Mutating a minibinder against a Telluribacter HD domain-containing protein

The target was an HD domain-containing protein from Telluribacter.

Target sequence: MEVLEKIRQYAEEAHGEQKRKYSNQPYIVHPVAVMKLCKEYTEQVAVLAAALLHDVLEDTPVTHHQLREYLQSVMDRPVAETTYRLVKDLTDEFTKENYPHLNRKKRRRREAERLGKADPMAQTVKYADLIDNCLDIVRHDKQFGKVFVNESTTLLEHMKGGDQRLYQRALEAVAESKRILKEYYDRQAASNS

Starting binder: MTARERVALSWALFRAYVEAQRRRGVTDSDPDEYGSGISSSREYRRLLADYKRAAEKYERERQ

Predicted starting complex, target first:
């Protein structure tokens, strides 16, 4: 069984019954989309594996120790360690659970600063993550869409070290999201006048 | 309470919450938690974090 297929199955099992909010599809659809987008720009197995696993530490009971053991069981040790480090970089540190006295704005700013110093390979995955989430959120939830677009803009201001072609594509996705939101709210204002 | 006991307790609380939500058919309604998991609630994330802290501590102490 191909290593990326083994990792996809592990991620799917870890996410379990989790669903995407707006489509009710199995959550695995998102990490697979992120991996496929990264694959247009790189063949590095650690990047593609990290894309598949990037929400596992965030959203599932899988521990850091369990993930490291798993990766070592399916990959050569140097690749497994790189993959683990990328997944760790992609896991939020400044969460409400860890910093309950910081508001979301402060927590997201600190995440942007942290990710700006992260490995360029992790930034590449994050660009793909933003692309896949940004339009989905904006099309289905206009109010949270404004928040997400603003946070994505800040992230992209800090994360300039990843794959430059994918970076440009992420900038374009945010710009398209802003246009969609502006058109929606302009129509709302015209209807209310 | 021992580290092992904390793991068992936190896991039981997490699983009980998840099963209760499943029986009620409740979907995630907390928009603040959309970012990484769309089916998550604030309580889900809190109980999960409690479990993971306990489990990771236990794993460190065994090494």
């Amino acid at each position: 069984m191909e290593v990326l297929e083994k990792i996809r199955q592990y991620a799917e099992e870890a996410h379990g019954e989790q669903k995407r909010k707006y489509s009710n599809q199995p959550y695995i659809v998102h990490p697979v989309a992120v991996m496929k987008l990264c694959k247009e720009y790189t063949e590095q197995v650690a990047v593609l594996a990290a894309a598949l696993l990037h929400d596992v530490l965030e959203d599932t009971p899988v521990t850091h120790h369990q993930l490291r053991e798993y990766l070592q069981s399916v990959m050569d040790r140097p690749v497994a360690e790189t993959t683990y480090r990328l997944v760790k970089d992609l896991t939020d540190e400044f969460t409400k659970e860890n910093y309950p006295h910081l508001n979301r704005k402060k927590r997201r700013r600190r995440e942007a600063e942290r990710l700006g110093k992260a490995d360029p390979m992790a930034q590449t995955v994050k660009y793909a993550d933003l692309i896949d989430n940004c339009l989905d959120i904006v099309r289905h939830d206009k109010q949270f869409g404004k928040v997400f677009v603003n946070e994505s803009t800040t992230l992209l201001e800090h994360m300039k070290g990843g794959d430059q072609r994918l970076y440009q594509r992420a900038l374009e996705a945010v710009a398209e999201s802003k246009r969609i939101l502006k058109e929606y709210y302009d129509r709302q204002a015209a209807s209310n006048s | 309470m021992t580290a092992r006991e904390r793991v068992a307790l936190s896991w039981a609380l997490f699983r009980a919450y998840v099963e209760a939500q499943r029986r009620r058919g409740v979907t995630d309604s907390d928009p603040d938690e959309y970012g990484s998991g769309i089916s998550s609630s604030r309580e889900y994330r809190r109980l999960l974090a409690d479990y993971k802290r306990a489990a990771e501590k236990y794993e460190r102490e065994r090494q």

All structures and outcomes here were computed rather than measured, with each effect judged by comparing predicted interfaces.

1. With S36R, the binder was predicted to bind the target worse than the starting design, which served as the first reference. S36, in the binder's loop, had made a backbone hydrogen bond to target Y27. The variant could not be placed reliably on the target, so its contacts were unknown. Arginine keeps the same backbone groups, which suggests that the difficulty lay in accommodating its long, charged side chain.

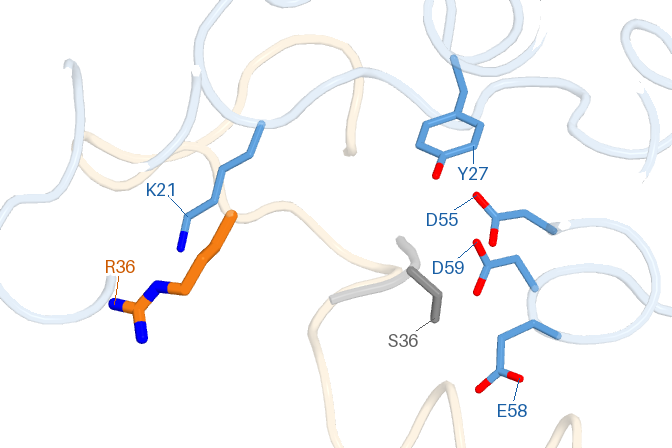
S36R laid onto the earlier pose near target K21, Y27, D55, E58 and D59, with the old side chain gray, the new one orange and target residues blue. In every panel, a dashed line is a polar contact in that particular model; the description keeps to bonds found in a majority of the models.

2. The Y34F variant was assessed, and the computed verdict was detrimental. Binder Y34, also in the loop, had rested against target F144. Phenylalanine preserves the aromatic ring, yet the variant yielded no dependable binding arrangement. The tyrosine hydroxyl may have mattered for polar interactions or loop shape, although the earlier contacts did not show how.

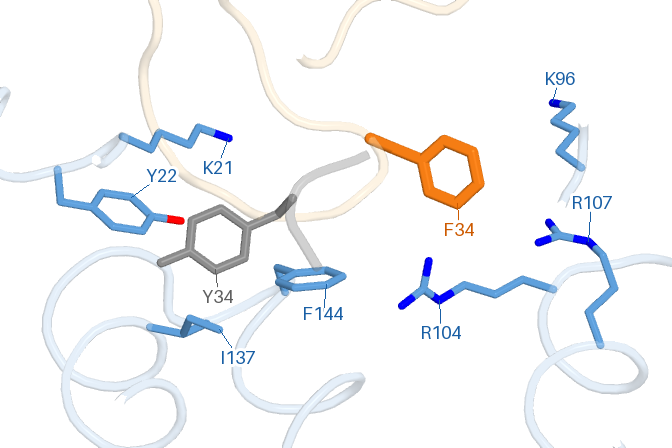
Y34F laid onto the earlier pose, with target residues including R104, I137 and F144.

3. Engineering R22Q into the binder was predicted to make it an essentially unchanged partner. R22, in the first helix, had formed a salt bridge with target E17, whereas neutral glutamine found no lasting contact. The binder shifted, its K52 lost packing with target P61, and its E59 lost contact with target T63. The salt bridge appeared dispensable, but with no gain the reference stayed the same.

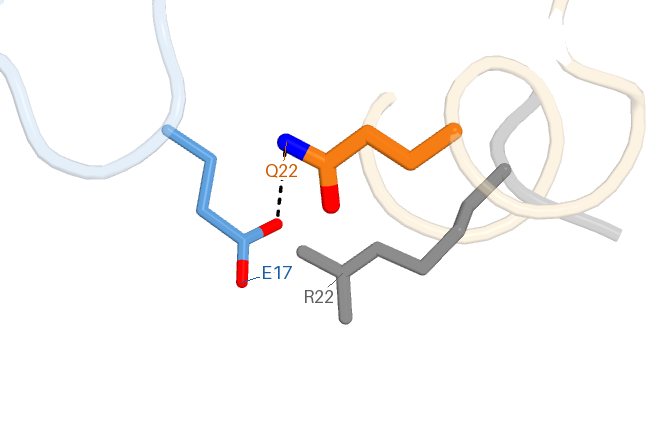
R22Q and target E17.

4. A3I left the binder's predicted hold on the target far tighter than that of the reference. Neither alanine nor isoleucine at this position, near the start of the first helix, touched the target consistently. Elsewhere, binder R45 gained a salt bridge with target E97. The contacts did not readily explain so large an improvement, and the effect may have been indirect. The A3I variant became the reference.

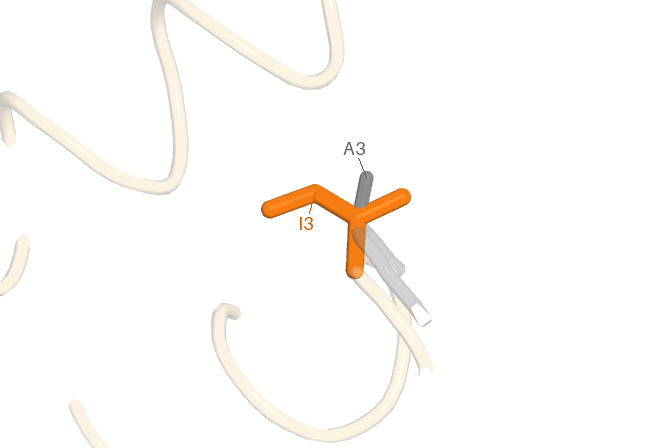
A3I, with no target residue close enough to be drawn.

5. The L48H variant was expected to bind much less tightly than the reference. L48, in the binder's second helix, had nestled against target D59, T60 and P61. With histidine there, the binder's position became uncertain. A flat, polar ring was probably a poor substitute for a branched hydrocarbon against this stretch of target loop.

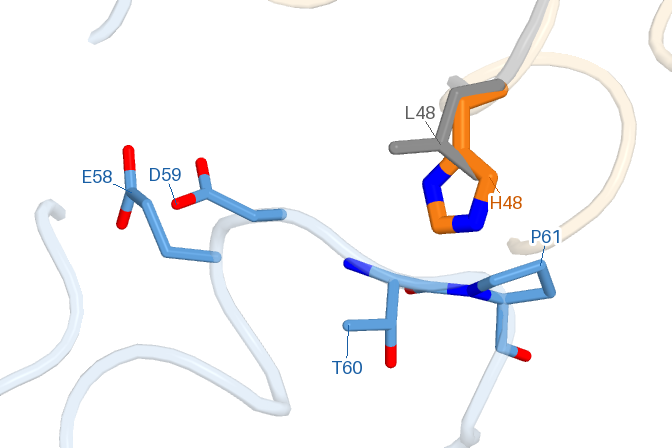
L48H laid onto the earlier pose beside target E58, D59, T60 and P61.

6. With I38P, the binder was predicted to bind better. I38, in the loop, had made no persistent contact, but proline settled against target Q18, Y27 and D59. The whole binder shifted: I3 now met target Y10 and Y70, and R4 met target E13. In exchange, binder D32 lost its backbone hydrogen bond to target R104, binder Y34 left target I137, and the bridge from binder R45 to target E97 disappeared. Proline restricts the backbone and may have held the loop in a shape that suited the target. A3I/I38P became the reference.

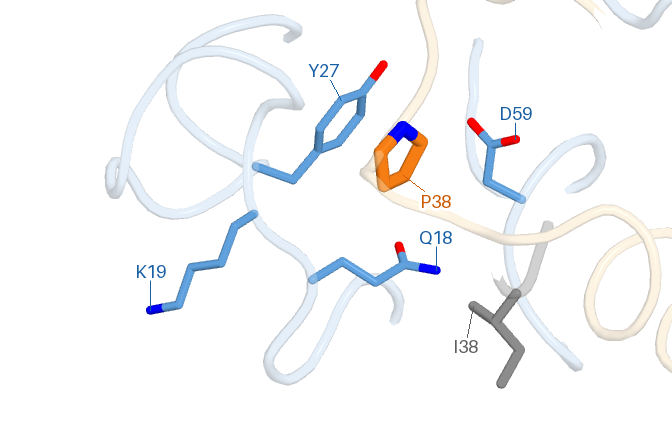
I38P with target Q18, K19, Y27 and D59, the old binder laid onto the new pose.

7. For S39D, the computed verdict was strongly detrimental. S39, in the binder's loop, had shared a backbone-to-backbone hydrogen bond with target K19. Aspartate instead formed a salt bridge with target R20, hydrogen bonded to the backbone of K21 and touched Y27, while binder Y34 gained a hydrogen bond to target D141. However, binder P38 lost target Q18, and binder R45 lost its salt bridge with target D59. The new polar contacts apparently did not compensate for disturbing the existing ones.

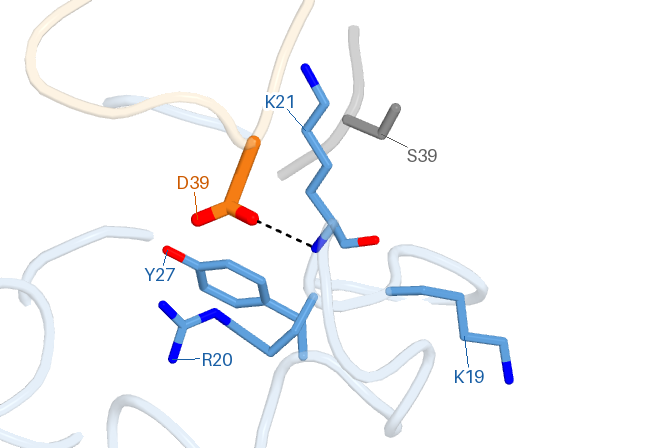
S39D with target K19, R20, K21 and Y27.

8. Engineering L48F into the binder was predicted to make it a far looser partner. Leucine's fit against target D59, T60 and P61 again gave way to an unreliable placement. Phenylalanine is hydrophobic, so polarity alone could not account for both substitutions here. Together with L48H, this suggested a site suited to leucine's size and shape and intolerant of rings.

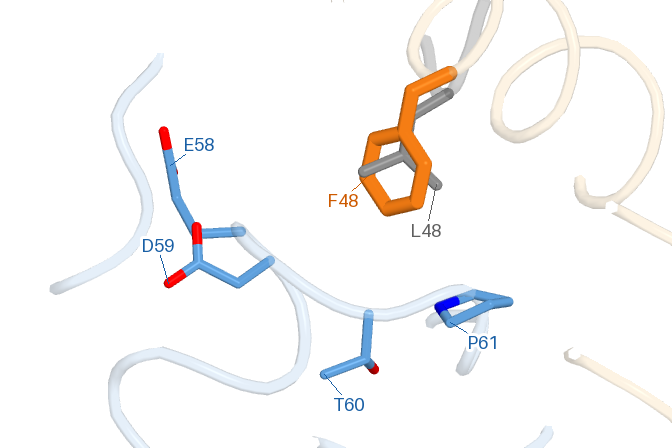
L48F with target E58, D59, T60 and P61.

9. P38S left the modelled hold looser than that of the reference. The binder's proline had lain against target Q18, Y27 and D59, and serine kept no regular contact with the target. Since both the larger isoleucine and the smaller serine fared worse, proline's compact ring and constrained backbone seemed more important than size alone.

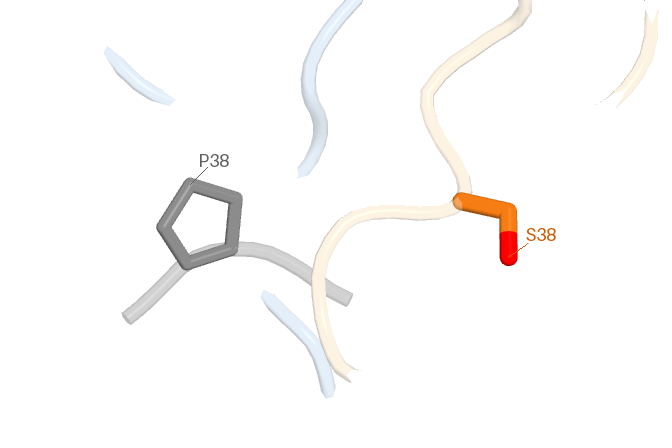
P38S with the old binder laid onto the new pose and no target residue close enough to be drawn.

10. The R46A variant was expected to bind less tightly than the reference. At this position in the binder's second helix, arginine and alanine each only grazed target E97, so direct contacts did not explain the loss. Removing a positive charge near an acidic patch may have weakened longer-range attraction.

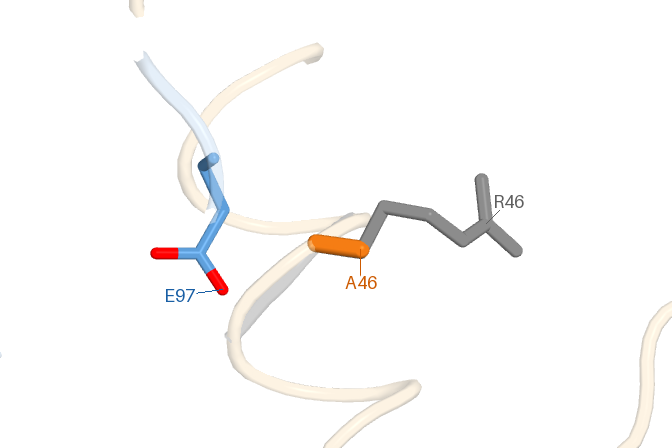
R46A and target E97.

11. With I3K, the binder was predicted to bind far worse. In the reference, binder I3 lay against both target Y10 and Y70. Lysine kept only Y70, and binder R45 also lost its salt bridge with target D59. A branched, nonpolar side chain probably suited these aromatic rings better than a flexible, charged one, although isoleucine's earlier advantage over alanine had appeared before this contact formed.

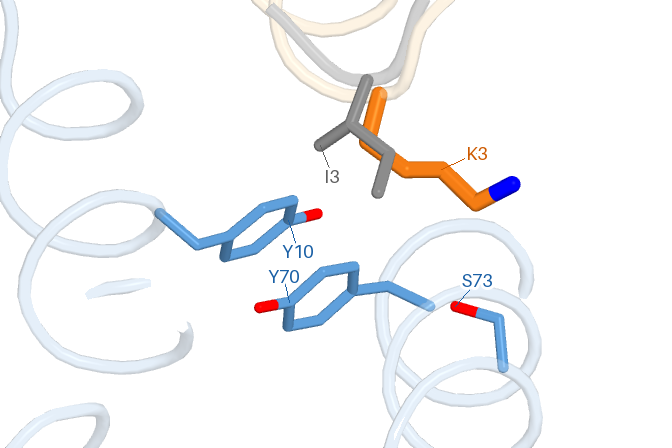
I3K with target Y10, Y70 and S73.

12. The computed verdict on Q63L was detrimental. Q63, the binder's last residue, had hydrogen bonded to target H65. Leucine still touched that histidine, but its side chain cannot form hydrogen bonds. At this end of the interface, a polar partner appeared more useful than added hydrophobic surface.

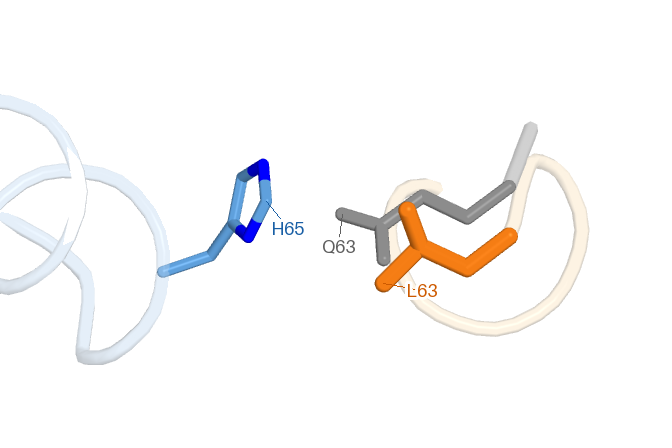
Q63L and target H65.

13. Engineering W11T into the binder was predicted to make it a much looser partner. W11, in the first helix, had hydrogen bonded to the backbone of target A14 and covered Q18, T60 and P61. Threonine merely brushed P61. Tryptophan offers both a broad surface and a ring NH donor, and the small replacement was probably too short to do either job.

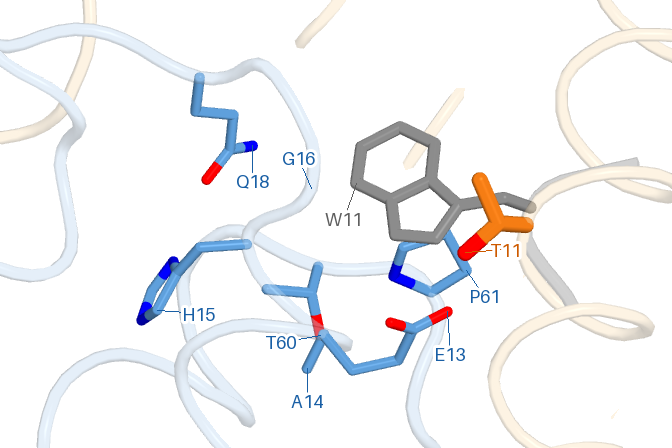
W11T with target residues including A14, Q18, T60 and P61.

14. D30E left the predicted hold far looser than that of the reference. Neither residue at this binder loop position contacted the target consistently, yet the binder moved. Its R45 regained the salt bridge with target E97, while its I3 lost target Y10 and Y70 and its R4 lost target E13. The charge was unchanged, so the extra methylene may have altered the loop's shape and thereby the seating of the first helix.

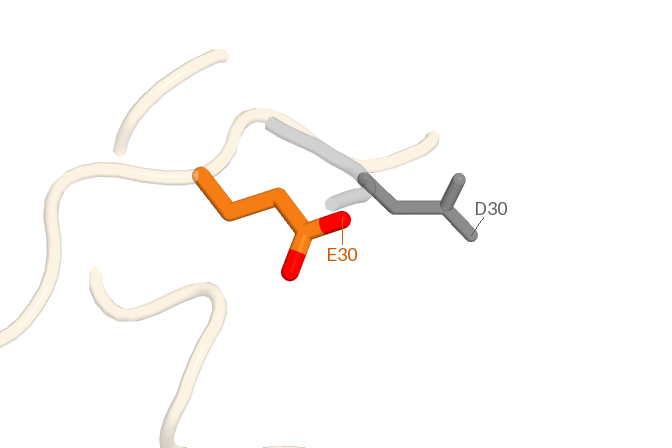
D30E with the old binder laid onto the new pose and no target residue close enough to be drawn.

15. The E33D variant was expected to bind less tightly than the reference. E33, in the binder's loop, had formed a salt bridge with target R107. Aspartate lost that bridge and only skimmed target K96, although binder R45 gained a bridge to target E58. The shorter side chain probably could not reach R107, showing how a conserved charge can still miss its partner.

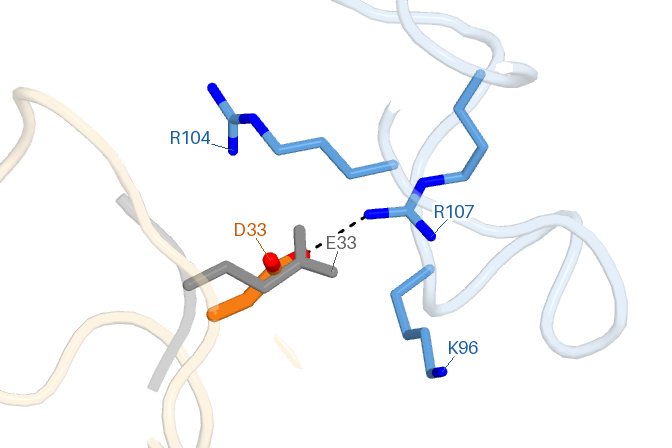
E33D with target K96, R104 and R107.

The best design overall was A3I/I38P, which had a confidently modelled interface and was predicted to bind far better than the starting design.

Final binder: MTIRERVALSWALFRAYVEAQRRRGVTDSDPDEYGSGPSSSREYRRLLADYKRAAEKYERERQ

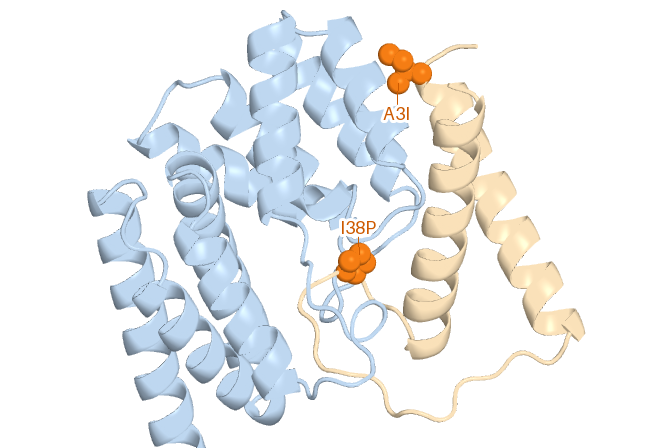
The final complex, with the target pale blue, the binder pale orange and the side chains that differ from the start shown as orange spheres.

The predictions favored close coverage of the target's D59, T60 and P61 by a leucine at binder position 48, with a large, hydrogen-bonding aromatic at position 11 reaching from P61 to A14 and Q18. Binder F14, Y51 and K52 also surrounded P61, but were not varied. Isoleucine was preferred at position 3, beside target Y10 and Y70, and proline at position 38, against target Q18, Y27 and D59.

Around these sites, the predictions favored glutamate at binder position 33 for target R107, tyrosine at 34 beside target F144, arginine at 46 near target E97 and glutamine at 63 for target H65. They also favored keeping the binder's loop serines at 36 and 39 and its aspartate at 30, while position 22 tolerated losing its charge. They weighed against rings at 48, a small residue at 11, lysine at 3 and charged replacements for those serines. Even conservative loop mutations reduced predicted binding, and a new salt bridge was no guarantee of improvement when established contacts were lost.